# Shaping a minibinder for a cellulase surface

How can a small protein grip a surface where charged and polar side chains lie among hydrophobic ones? On this cellulase from Puccinia, the site spans helices and loops, and a binder must cover nonpolar patches while compensating any polar group it takes out of water.

Target sequence: MLLSSYKLFSLLPMTIAFGQGVKALNLFRGPSQQDVKRWAGVNLAGLEFGMQNTGTMNQDPMEPPPISQIQHFRAENVTAFRIPISWQRMQPKIMGPLDPDSLQLLSKYVNSALACKASVIIDLHNYARRDGKVIGEAEDLPASSLVDFWTRIAQKFGEFPEVGFGIMNEPHDVKLDIWIETLQAVVTAIRKAGATNKIILPADNWSHLQTFATSYNAGMSKIHNPDGSCTGLIFEIHQYFDSDGSGTSAGCPVPHTKELQEVVALLAKDDRQAMITEFGGGHNPDCPSVLADFVEEAHKSFPQILGYFLWGAGAFHQDYTLVVTVEKDGEWVDQSNFLAIQKFMDPGPKRNQIGWMH

Starting 89-residue minibinder: MAKNFDFENMEYTDEDNIRQTMIFLHFLDDHDPAKIVTEEEYDALFDELADTLQMPKKIFKIPDVRNFLKAIVKMTPEEREKLRKKLRK

Every structure and binding outcome here is computed, not measured. Each mutant is compared with the parent, the best design so far, and all mutations are in the binder.

## 1. I23Q+Q54M

Does I23Q+Q54M make a better binder? No, it is predicted to make a far worse one.

In the parent, Ile23 on helix 1 rests against target Asn111, Leu114 and Ala115, while loop residue Gln54 meets target Ile67 and Gln71. The mutant cannot be placed reliably. A polar amide may suit the largely nonpolar patch under Ile23 poorly, but either mutation could be responsible.

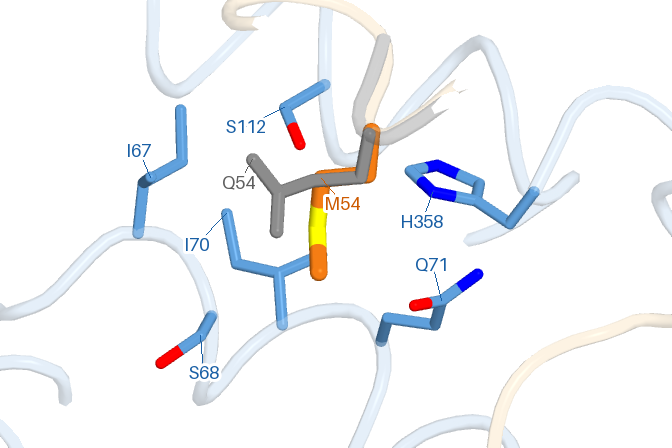
Q54M is laid onto the parent's pose near target Ile67 and Gln71, with the old side chain gray, the new one orange and target residues blue. In every panel, a dashed line is a polar contact in that particular model; the discussion ignores those that don't recur across predictions.

## 2. R19N+Q20I

Suppose R19N+Q20I is introduced: what happens to binding? Predicted binding decreases sharply.

On binder helix 1, Arg19 forms a salt bridge with target Glu162 and a hydrogen bond to the target's Leu114 backbone, while Gln20 lies against target Trp356. No dependable pose emerges for the mutant. Short, neutral asparagine probably cannot replace arginine's reach and charge, though Q20I may also contribute.

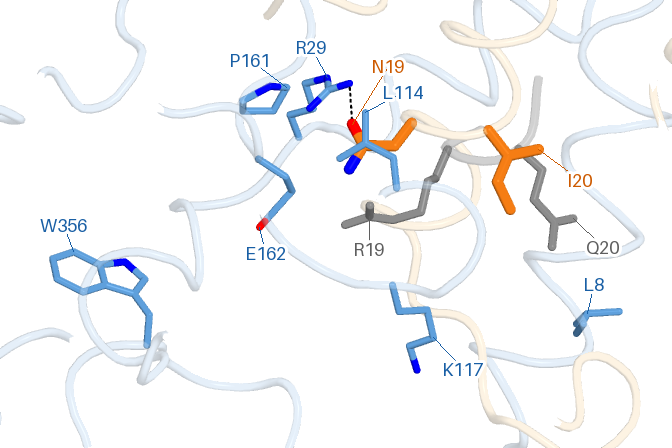
R19N+Q20I is shown with target Leu114, Glu162 and Trp356.

## 3. N17Q+H26N

If N17Q+H26N were made, would binding suffer? No, it is predicted to improve, and this mutant becomes the parent.

The binder adopts a different pose. On helix 1, position 17 trades packing against target Leu12 for a hydrogen bond to the target's Ser10 backbone. Binder Asn26, like histidine, hydrogen-bonds to target Asn111 and Lys156 and touches Phe160, but it loses target Phe157. Glutamine's extra reach may help, although neither mutation is isolated.

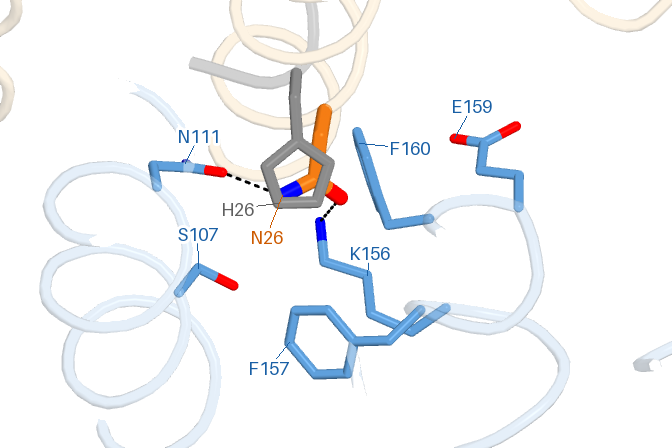
H26N is shown with target Asn111, Lys156, Phe157 and Phe160.

## 4. M10L+D16Q+I62V

With M10L+D16Q+I62V, does the binder become less sticky? Yes, it is modelled as less sticky.

Asp16 on binder helix 1 pairs with target Lys117, whereas neutral Gln16 only grazes that lysine and target Trp356. In the binder's loops, Leu10 gains marginal contact and position 62 still has no steady partner. The lost salt bridge is a plausible cause, though the pose also shifts.

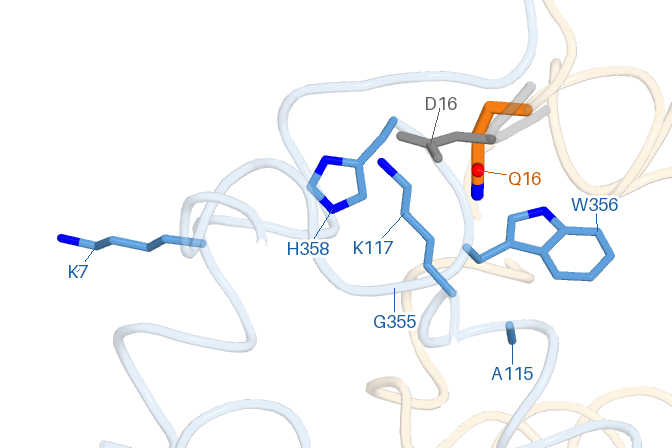
D16Q is shown with target Lys117 and Trp356.

## 5. N26E+V65I+L87V

Could N26E+V65I+L87V give a tighter hold? No, the predicted hold is far looser.

The parent's Val65 (helix 4) and Leu87 (helix 5) make little or no contact, while its Asn26 hydrogen-bonds to target Asn111 and Lys156. Glutamate here may be repelled by target Glu159, but with three mutations and no trustworthy pose, that remains conjecture.

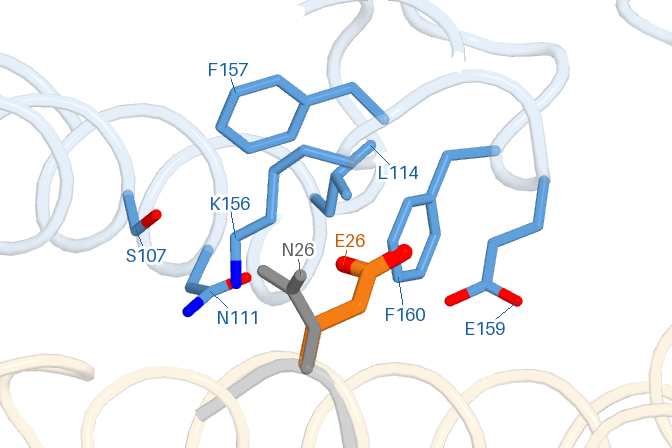
N26E is laid onto the parent's pose near target Asn111, Lys156 and Glu159.

## 6. Q20M+L53F+I62L

Does Q20M+L53F+I62L improve the binder? No, the computed result is much worse.

The binder sits differently. Position 20 moves from brushing target Lys7 and Leu8 to packing against Ala115. Position 53, on helix 2, exchanges a backbone hydrogen bond to target Gln71 for contact with Asn111, and binder Leu62 reaches target Ser5. These new contacts do not by themselves explain the loss.

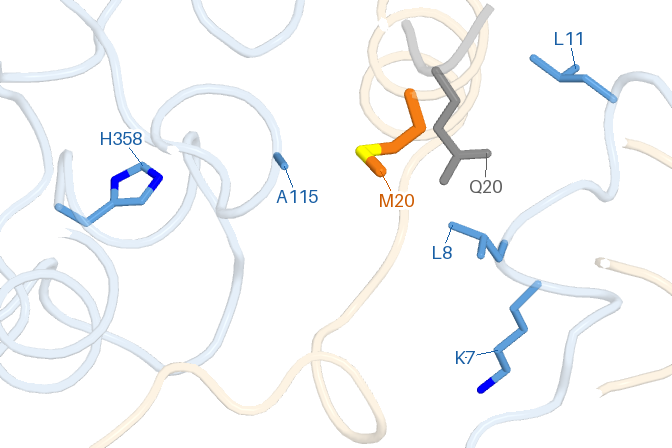
Q20M is shown with target Lys7, Leu8 and Ala115.

## 7. D30F

What happens to binding when D30F is introduced? Predicted binding increases, and Phe30 is carried forward.

Asp30 on binder helix 1 touches target Gln104, hydrogen-bonds to Ser107 and pairs with Lys156. Phenylalanine lies against all three and adds target Leu103. As the pose shifts, binder Asp29 takes over the salt bridge. The ring probably helps by covering leucine and the carbon portions of polar side chains while its neighbour satisfies the charge.

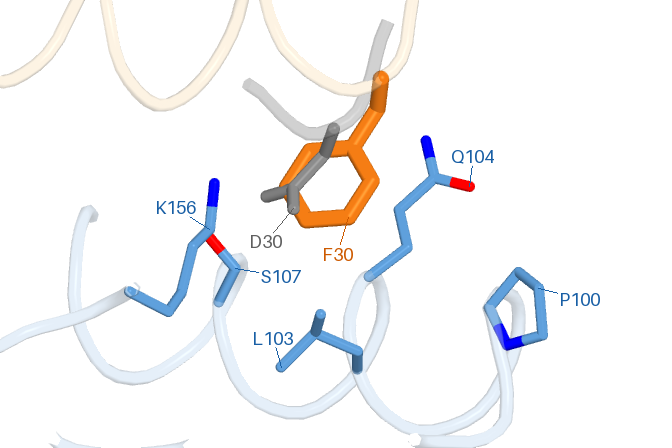
D30F is shown with target Leu103, Gln104, Ser107 and Lys156.

## 8. Y12F+N26H+K58R

Would binding suffer with Y12F+N26H+K58R? No, it is expected to hold about steady, so the parent stays.

Binder positions 12 (loop) and 58 (helix 3) have no lasting contact before or after. In a different pose, binder His26 hydrogen-bonds to target Asn111 instead of Ser107 and adds packing against Phe157. The effects may be small or may cancel.

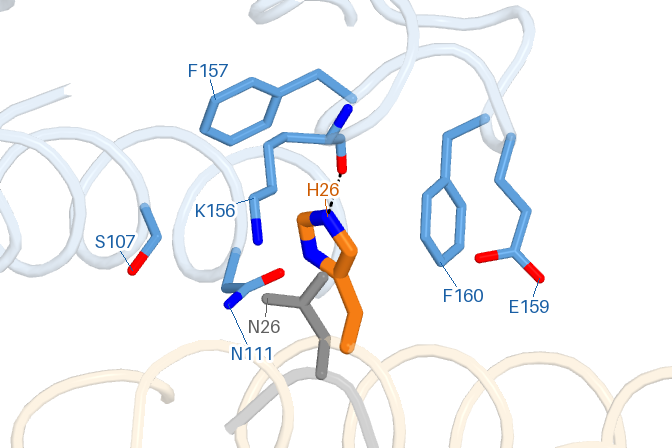
N26H is shown with target Ser107, Asn111 and Phe157.

## 9. N4K

Does N4K leave the binder less sticky? No, it is modelled as about equally sticky and is not kept.

Neither side chain at this binder loop position engages the target consistently, which fits the outcome. The pose shifts and binder Glu48 loses its hydrogen bond to target Gln104, at no evident net cost.

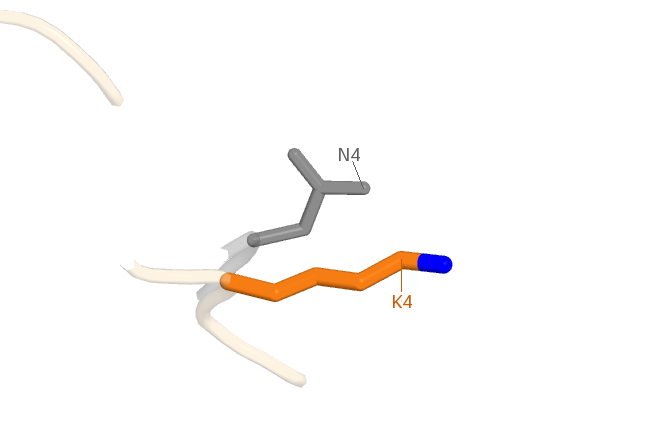
N4K is shown with no target residue close enough to draw.

## 10. N26H+F30D+K58R

Could N26H+F30D+K58R tighten the hold? No, the computed hold is much looser.

Binder His26 adds target Phe157, and Arg58 finds no steady partner. Binder Asp30 regains its salt bridge with target Lys156 but gives up Leu103. Meanwhile, binder Asp29 loses that bridge and Leu53 leaves target Asn111 and Ala115. F30D is the likeliest cause, since its reverse helps alone and mutant 8 tolerates the other two mutations.

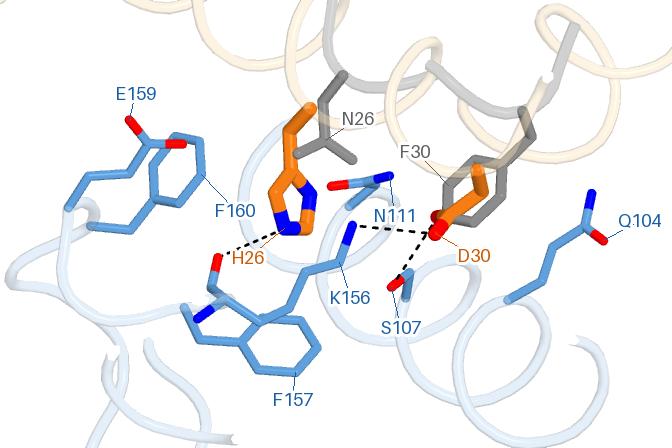
N26H+F30D is shown with target Gln104, Ser107, Lys156 and Phe160.

## 11. Q20F

Does Q20F make a better binder? No, the prediction is about the same, and Gln20 stays.

The parent's Gln20 rests against target Phe9, yet in the mutant's different pose, Phe20 has no stable contact. Placing one aromatic residue near another does not guarantee that they pack together.

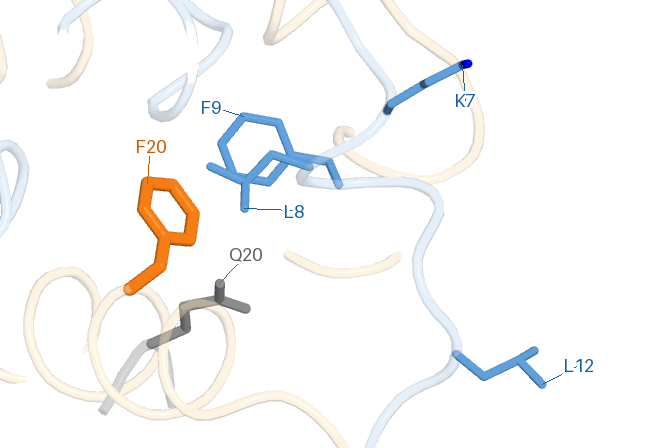
Q20F is shown with target Lys7, Leu8, Phe9 and Leu12.

## 12. A2S+N4K+T52W

Suppose A2S+N4K+T52W is introduced: how does binding respond? It is predicted to increase, and all three mutations enter the parent.

On binder helix 2, Thr52 touches only target Lys108, whereas tryptophan spreads across target Gln104, Ser107, Lys108 and Asn111. The binder's N-terminal loop also engages as the pose shifts: Ser2 hydrogen-bonds to the target's Trp332 backbone, Lys4 skims target Gln71 and Ala75, and binder Lys3 and Phe5 gain packing. Both the broad ring and the loop could contribute.

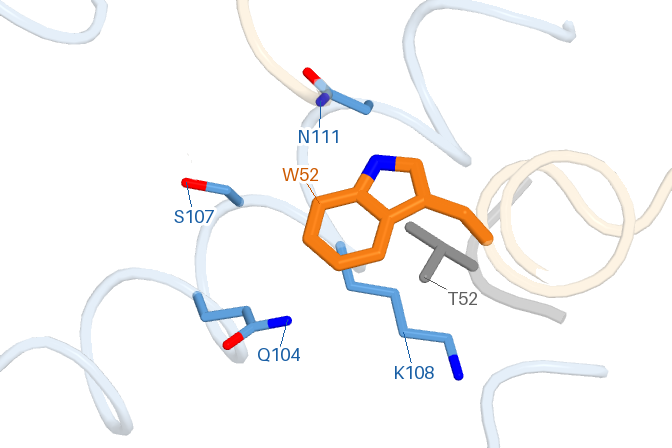
T52W is shown with target Gln104, Ser107, Lys108 and Asn111.

## 13. N26H

If N26H were made alone, would binding suffer? No, modelled binding improves, and His26 is kept.

The parent's Asn26 hydrogen-bonds to target Asn111, Lys156 and Glu159 and touches Phe160. Histidine bonds to target Ser107 and Glu159 while nestling against Lys156, Phe157 and Phe160. Its polar ring seems to suit this mixed patch. Mutants 3, 8 and 10 show no such advantage, so the benefit may depend on context or be masked by accompanying mutations.

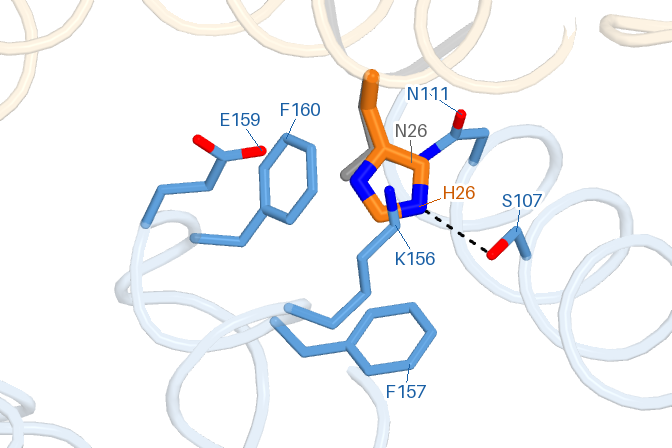
N26H is shown with target Ser107, Phe157, Glu159 and Phe160.

## 14. K3E+W52S

With K3E+W52S, is the binder less sticky? Yes, it is predicted to be far less sticky.

Binder loop residue Lys3 contacts target His72 and Ala75 and forms a salt bridge with Glu76; glutamate keeps none of this. Binder Ser52 only brushes the target, and the pose changes. Charge reversal and loss of the large ring are both plausible causes.

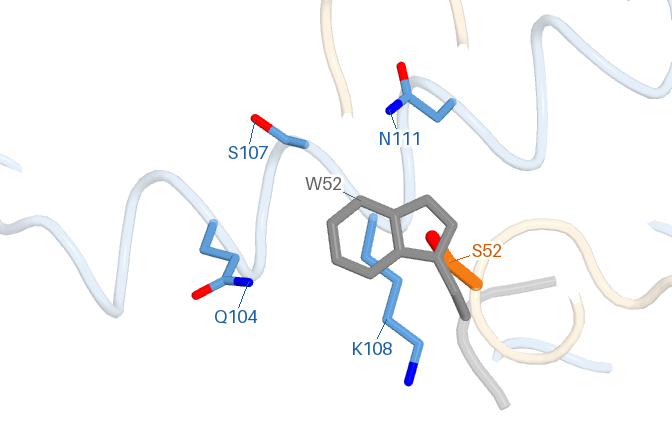
W52S is shown with target Gln104, Ser107, Lys108 and Asn111.

## What this target wants

The best design is mutant 13, which carries A2S+N4K+N17Q+D30F+T52W relative to the start. It has a confidently modelled interface and is predicted to bind far better than the starting design.

Final sequence: MSKKFDFENMEYTDEDQIRQTMIFLHFLDFHDPAKIVTEEEYDALFDELADWLQMPKKIFKIPDVRNFLKAIVKMTPEEREKLRKKLRK

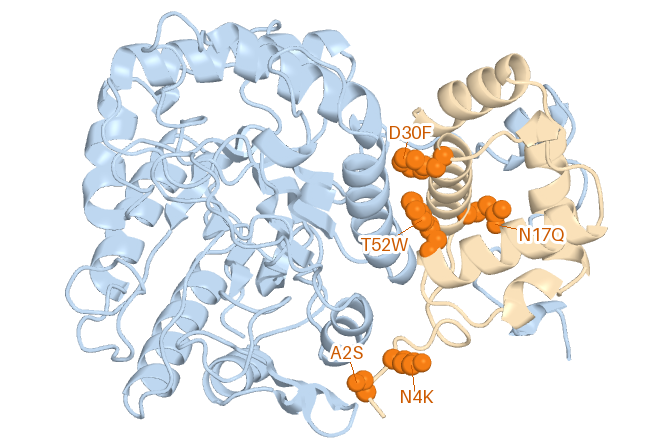
The final complex shows the target in pale blue and the binder in pale orange, with side chains that differ from the start as orange spheres.

The predictions favor broad rings along the target helix spanning Leu103 to Asn111 and the adjoining Lys156 to Phe160 patch. Single mutations support binder Phe30 and, in the final background, His26. Support for Trp52 comes only from combined mutations.

Around these, the favored design keeps nonpolar Ile23 and Leu53 against target Ala115, with binder Leu53, Met55, Phe60, Val65 and Leu69 gathered around target Phe9. It also matches charges: binder Lys3, Arg19, Arg84 and Arg88 meet target glutamates, while binder Asp16, Asp29 and Asp51 meet target lysines.

The predictions disfavor mutants with acids at binder positions 3, 26 or 30, serine at 52, glutamine at 23, phenylalanine at 53, or neutral amides at 16 or 19, although most of these warnings rest on several mutations made together.